Swapping side chains on a minibinder for a winged helix regulator

The binder covered a surface near the N-terminus of a winged helix family transcriptional regulator from Micromonospora, made of β-strands and a neighbouring helix. The binder, 63 residues long, paired its own strand with the target's exposed strand edge and laid two helices alongside. Nothing here was measured: all structures and binding effects were computed.

Target sequence: MRGERVGVSVENDGDVVVTIRLPGVAGPLDADATRLLRLVRRIAARQVDGGAEPPDVRDAHRLRVVPHARMVYCDGREISLTRREFDLLRHLADHPRRVFTRAQLLDRVWGHPFTGSRSVDVHVRRLRVKLGVDLPVISTVRGVGYRLDSTVSVEVVDDPG

Starting binder: QPKDSEGDRIIRVRLKAEAVDSETIKKLEKASFYFKSEEIRRILRKLIKLLAEEYEKRKRENQ

Modelled complex:
Amino acid sequence: MRGERVGVSVENDGDVVVTIRLPGVAGPLDADATRLLRLVRRIAARQVDGGAEPPDVRDAHRLRVVPHARMVYCDGREISLTRREFDLLRHLADHPRRVFTRAQLLDRVWGHPFTGSRSVDVHVRRLRVKLGVDLPVISTVRGVGYRLDSTVSVEVVDDPG
Amino acid sequence: QPKDSEGDRIIRVRLKAEAVDSETIKKLEKASFYFKSEEIRRILRKLIKLLAEEYEKRKRENQ
Repeated sequence: MRGERVGVSVENDGDVVVTIRLPGVAGPLDADATRLLRLVRRIAARQVDGGAEPPDVRDAHRLRVVPHARMVYCDGREISLTRREFDLLRHLADHPRRVFTRAQLLDRVWGHPFTGSRSVDVHVRRLRVKLGVDLPVISTVRGVGYRLDSTVSVEVVDDPG
Repeated sequence: QPKDSEGDRIIRVRLKAEAVDSETIKKLEKASFYFKSEEIRRILRKLIKLLAEEYEKRKRENQ
């Protein structure tokens, strides 16, 4: 019952289906769970040995932010964002290595540093859902705030005109 | 990734029959040392056990 976090079933053609049940948490998988998933998927792609390139570089997602059109693309797919969701993502994308506290994000994105710090958390969650819960685009730095994840390749496209 | 009624995230991955071999099992065993979470280590150990049992079963049937 409690110990059935993983199952293996054999198909008629001899292939094996691995089923893994990870504990339910809202938001992105933690680092260990992400590494486990990548390991299992790599084995499924028949990469049995360490001759493969590091997965974090090859698996990075490309985020393209077009401020003048208020558009965002993730791996070429347009992501529909609200005004505030876009402004938040844009701010993180403009400072890709910086960690921002909730107060800083309220000030910089909402213009009201003392109003509703929970609004930041809600918008980060909405962004994560829209970008894909399996993509580590926005990272939580526990006890500090949020940053753009270091594995995301981001391009901010200036006005072409 | 679908979730069950308890909110657990369920992941299904298909391995080719050829991937159930001693090299894969050894790779998983070596990889287990790089995980910090005891829950993830437990999952990996159970996966290794199940794959090893399947590998040994196939080896007996194929002689």

Swapped residues belong to the binder, and the partners they touch belong to the target.

Trial 1 was R9→P/K46→S. Strand residue R9 hydrogen-bonded to the backbones of L22 and G27 and touched L29, while K46, in the second helix, rested on V6. Modelled with the target, the variant seemed no different as a binder. P9 kept the L22 backbone bond, presumably through its carbonyl, and S46 still reached V6, suggesting neither long side chain was essential.

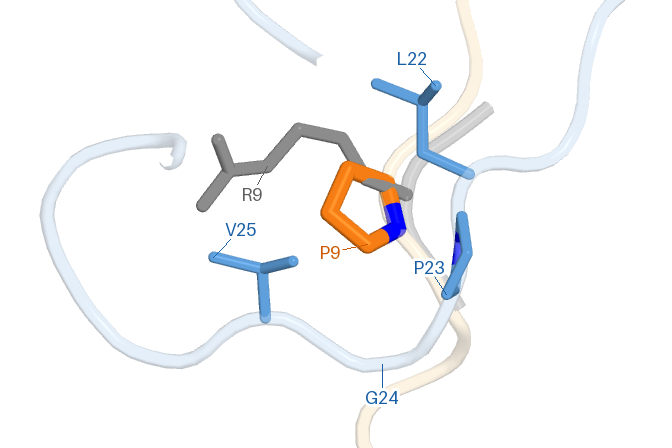
R9→P beside target L22, P23, G24 and V25, with the old side chain gray, the new one orange and target residues blue. These views use one predicted model apiece and draw its polar contacts as dashes; a bond that most other predictions lack is treated as absent in the text.

Trial 2 was R12→P/K27→R/L50→E. Strand residue R12 lay against T19, K27 in the first helix had no steady partner, and L50 in the second covered V6, G7 and V8. Predicted binding appeared unaffected. P12 only grazed the target and E50 retained just V8. R27 bonded to the D134 backbone but approached positively charged R46, so gains and losses may have cancelled.

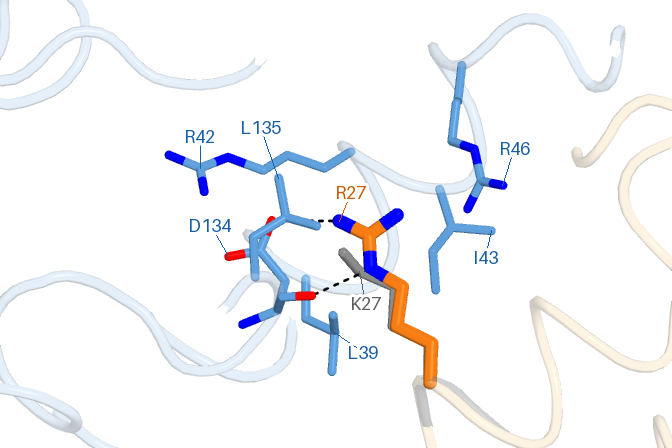
K27→R near target R46 and D134.

Trial 3 was R14→N/L28→W/I40→M. Strand residue R14 formed salt bridges with D13 and D15. Helical L28 touched L39 and I43, and I40, in the second helix, touched D32, A33 and L36. The variant was predicted to perform far worse than the starting design. N14 lost the salt bridges, W28 traded L39 for V40, and M40 traded L36 for L22. Lost charge pairing and disturbed packing were both plausible causes.

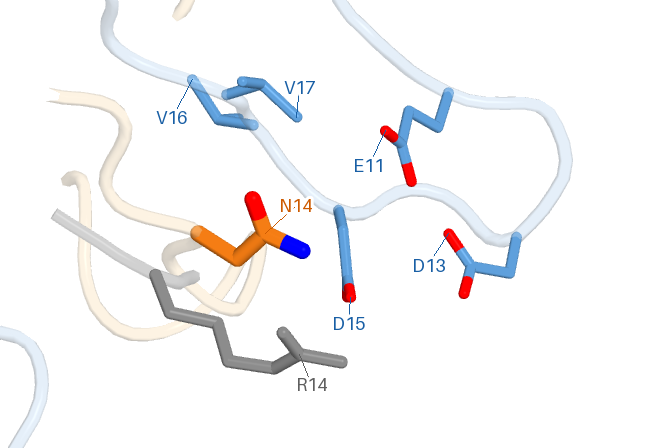
R14→N near target D13 and D15.

Trial 4 was R14→Y/A17→Y/F35→H. Besides R14 with its aspartate partners, this changed two loop residues: A17, against G14 and D15, and F35, against D32, R35, L36 and L39. The computed verdict was much poorer binding. The complex could not be modelled reliably, so contacts could not explain the drop.

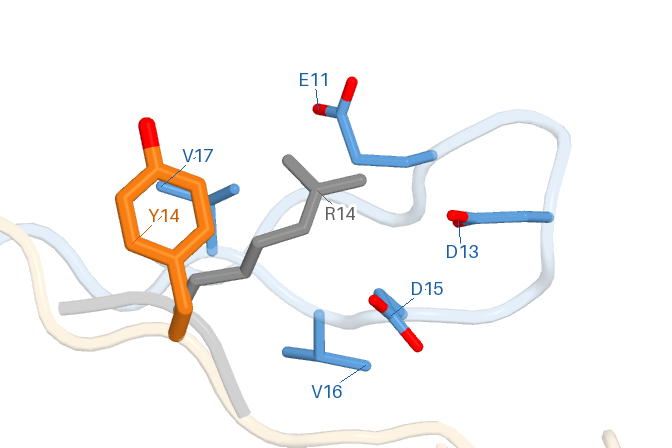
R14→Y laid onto the earlier design's pose, near target D13 and D15.

Trial 5 was K3→L/V13→W/I40→F. Loop residue K3 brushed V25, strand residue V13 packed against V40 and R41, and I40 met D32, A33 and L36. Binding was tentatively predicted to fall. L3 hardly engaged, while W13 added I20, L37 and A44, and F40 added L22. Binder residues 9, 35 and 37 each lost packing, so the rings may have crowded the interface.

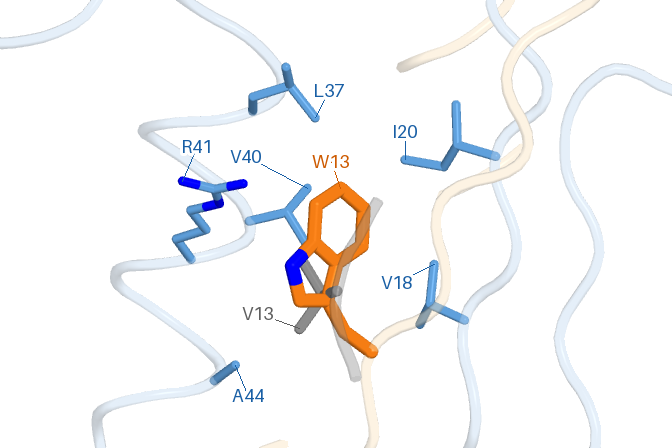
V13→W among target I20, L37, V40, R41 and A44.

Trial 6 was K3→N/D8→N/E39→D. K3 lay loosely by V25, while D8 on the strand and E39 in the second helix both formed salt bridges with R5. The modelled variant seemed neither stronger nor weaker. N3 had no steady contact, N8 kept only its packing on L22, and D39 scarcely reached R5. Those salt bridges were apparently dispensable.

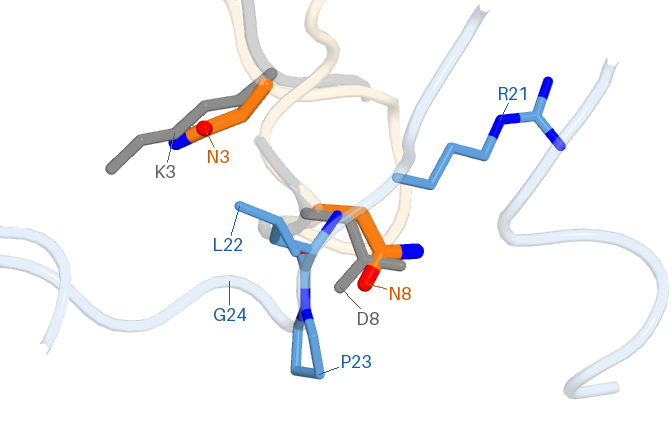
D8→N and K3→N near target R21, L22, P23 and G24.

Trial 7 was E39→R/L51→F/R58→E, all in the second helix. E39 paired with R5, L51 touched V8, and R58 bonded to the G14 backbone. Binding appeared diminished in the prediction. R39 found D30 instead, F51 added V18, and E58 made no steady contact. The new salt bridge may not have offset the extra bulk or the lost G14 bond.

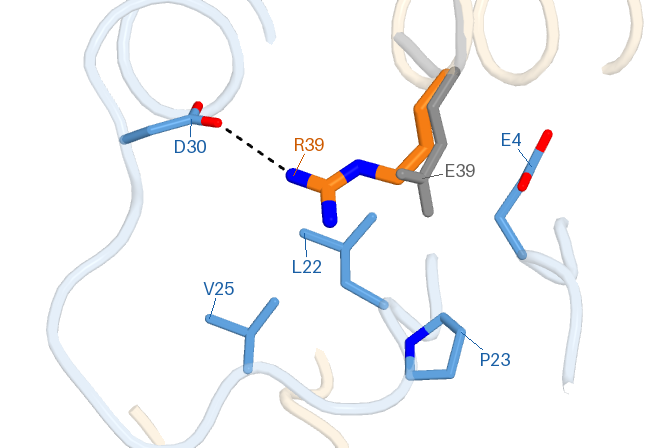
E39→R near target E4, P23 and D30.

Trial 8 was I11→Y/F35→M. Strand residue I11 paired with the I20 backbone and touched L37, while F35 lay along the target helix from D32 to L39. The variant was predicted to outperform the starting design and became the best design so far, carrying both swaps forward. Y11 kept its predecessor's contacts and added L22, whereas M35 held only D32 and R35. The tyrosine may have filled space between target strand and helix, though neither swap was tested alone.

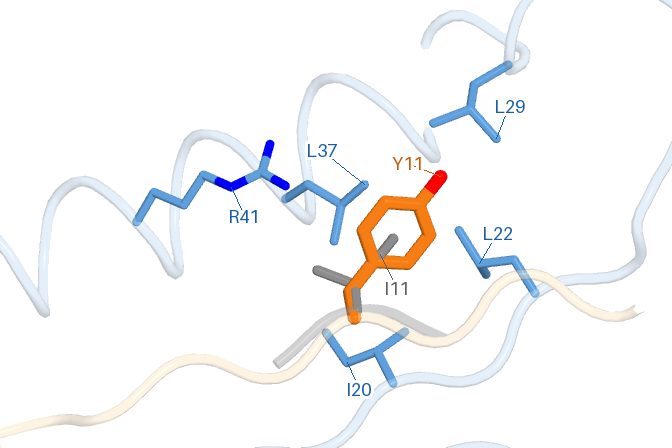
I11→Y among target I20, L22 and L37.

Trial 9 was R9→K/I40→M/L47→F. R9 now made only its L22 backbone bond, I40 touched D32, A33 and L36, and L47, in the second helix, touched V6 and V18. The prediction came down to poorer binding. K9 preserved the bond, M40 lost L36, and F47 exchanged V6 for V40. As in trial 3, methionine gave up L36, suggesting isoleucine's branched shape fitted better.

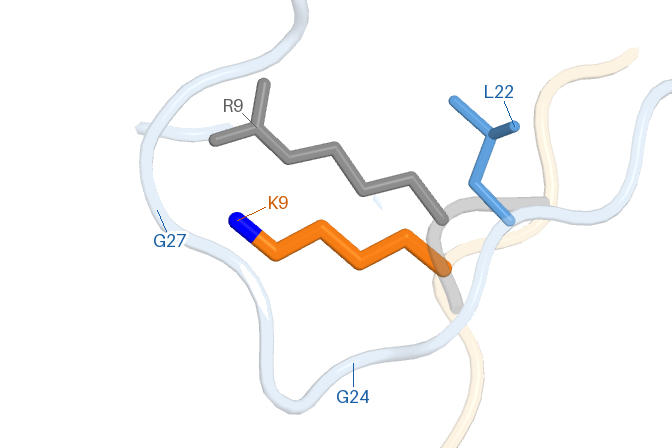
R9→K near target L22, G24 and G27.

Trial 10 was E6→P/V13→I/L15→M. Loop residue E6 had no steady partner. On the strand, V13 touched V40 and R41, and L15 touched V18, I43 and A44. Binding was tentatively predicted to improve, and all three swaps joined the best design so far. P6 merely brushed G24, I13 kept valine's partners, and M15 added packing on V16. Slightly longer nonpolar side chains may have fitted more snugly, or proline may have steadied the loop.

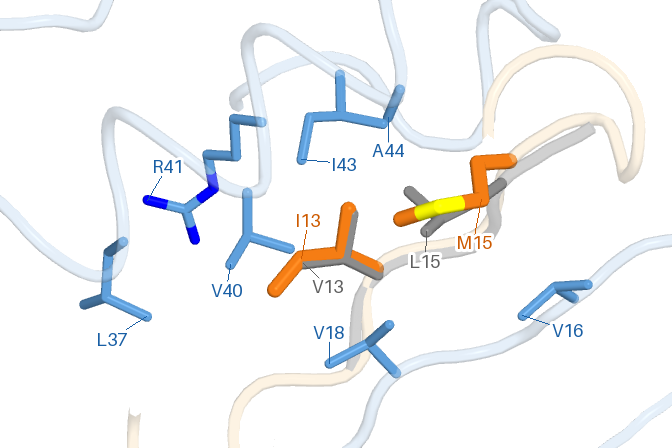
L15→M and V13→I among target V16, V18, V40, R41, I43 and A44.

Trial 11 was R14→Y/A17→N. R14 bridged to D13 and D15 and lay on V17, while A17 skimmed G14 and V16. The modelled variant was seemingly a weaker binder. N17 touched V16, Y14 reached P96 and V154, and the binder strand picked up contacts with the target's C-terminal tail. These apparently did not replace the lost salt bridges.

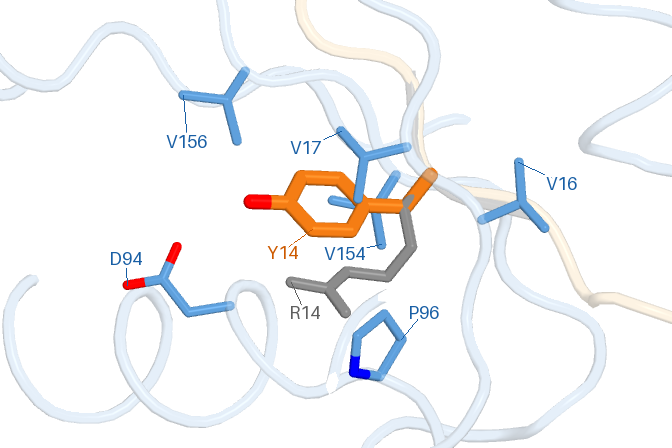
R14→Y near target V17, P96 and V154.

Trial 12 was Y11→E/R14→F. Y11 packed against L22 and L37, and R14 held the two aspartates. With these swaps, predicted binding appeared diminished. E11 gained a salt bridge with R41 but lost L22, and F14 touched only V17. Putting charge among nonpolar partners and removing it beside acidic ones could each have hurt.

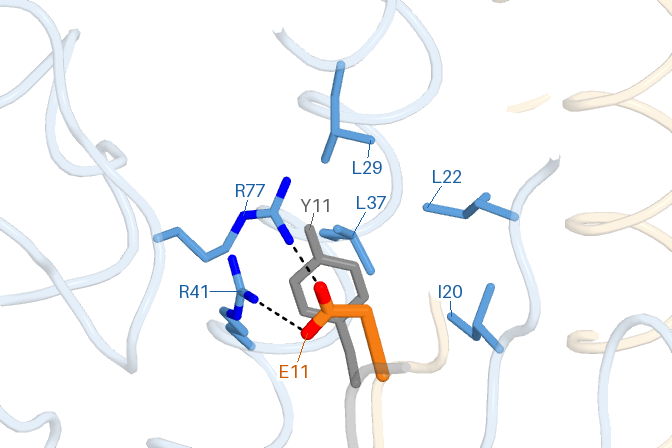
Y11→E among target L22, L37 and R41.

Trial 13 was R14→L/M35→L/I40→T. R14 paired with D13 and D15, while M35 and I40 both rested on the target helix around D32 and L36. The variant was predicted to perform far worse than the best design so far. No dependable pose emerged to explain this, although positions 14 and 40 had also changed together in trial 3.

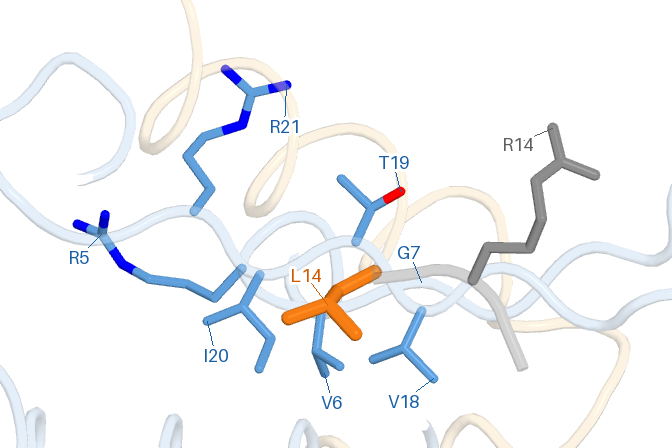
R14→L laid onto the earlier design's pose, with target R5, V6, V18 and I20 drawn.

Trial 14 was R9→L/I13→M. R9 bonded to the L22 backbone and touched R77, while I13 met V40 and R41. The computed result was essentially unaffected binding. Both backbone bonds survived, L9 touched G24, and M13 packed against I20, L37 and V40. Position 13 seemed to accommodate a flexible chain more readily than a large ring.

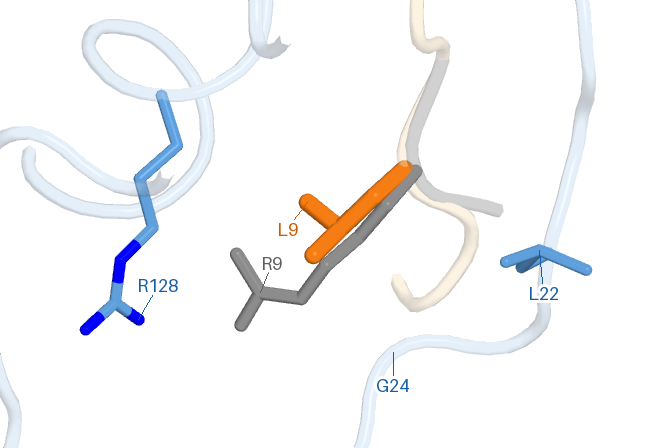
R9→L near target L22 and G24.

Trial 15 was E18→A/K46→S. Loop residue E18 touched V48, and K46 touched V6. Predicted binding was, tentatively, unchanged. A18 still met V48 while S46 only grazed V6, so neither charge seemed to matter much.

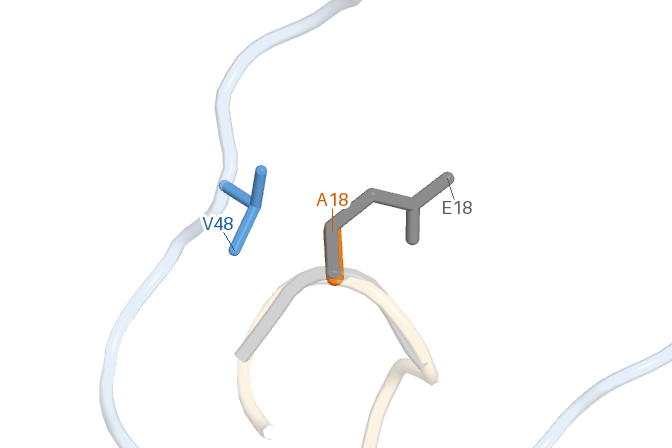
E18→A beside target V48.

Trial 16 was K16→Q/E18→H/M35→Y. Loop residue K16 formed a salt bridge with D15, E18 touched V48, and M35 touched D32, R35 and L36. In the model, the variant seemed to bind much as before. H18 and Y35 kept those partners, while Q16 lost the bridge. Binder R14 still being present may have made that loss tolerable.

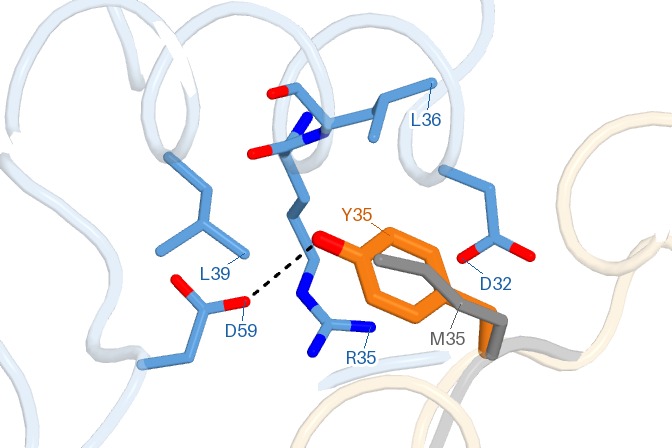
M35→Y beside target D32, R35 and L36.

Trial 17 was D8→Q/I13→Y/R14→Y, all on the strand. D8 paired with R5, I13 touched V40 and R41, and R14 held D13 and D15. Binding appeared weaker in the prediction. Q8 made only glancing contacts, Y13 added L37 and a hydrogen bond to E155, and Y14 again reached P96 and V154. Since D8→N had been tolerated, the two tyrosines were likelier causes.

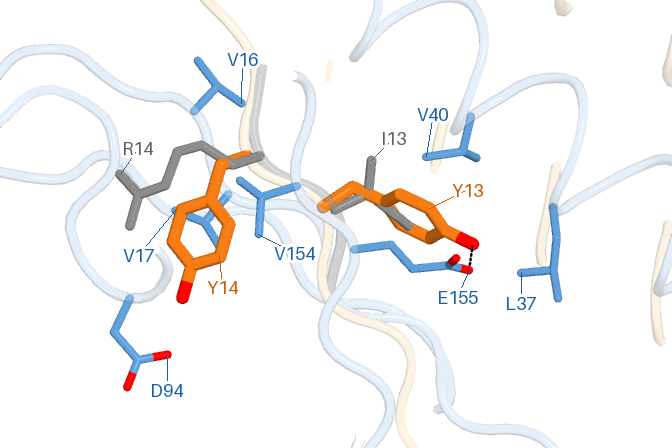
I13→Y and R14→Y near target V17, L37, V40, V154 and E155.

The overall best design came from trial 10 and carried E6→P/I11→Y/V13→I/L15→M/F35→M. It was predicted to bind far better than the start, with a confidently modelled interface.

Final binder: QPKDSPGDRIYRIRMKAEAVDSETIKKLEKASFYMKSEEIRRILRKLIKLLAEEYEKRKRENQ

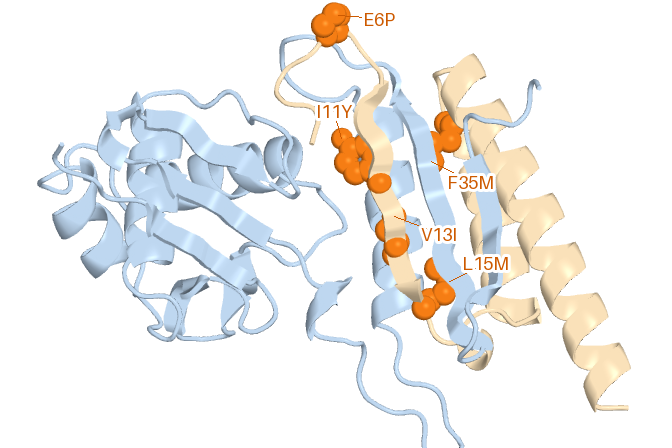
The final complex, with the target pale blue, the binder pale orange and side chains that differ from the start as orange spheres.

For this target, the predictions favor a binder strand whose positions 9, 11, 13 and 15 pair with the backbones of target L22, I20, V18 and V16. On that strand they favor tyrosine at 11 against L22 and L37, a medium nonpolar side chain at 13 against V40, and methionine at 15 against V18, I43 and A44. They also favor arginine at binder 14 facing D13 and D15, and isoleucine at 40 against L36. Every variant replacing either was predicted to bind worse, though always alongside other swaps.

Binder positions 9, 16, 18 and 46 appeared forgiving, and 35 accepted methionine or tyrosine. The predictions argue against large rings at 13, an acidic side chain at 11, and, more tentatively, phenylalanine in place of the leucines at 47 and 51. Extra contacts, including those with the target's tail, did not reliably mean better predicted binding.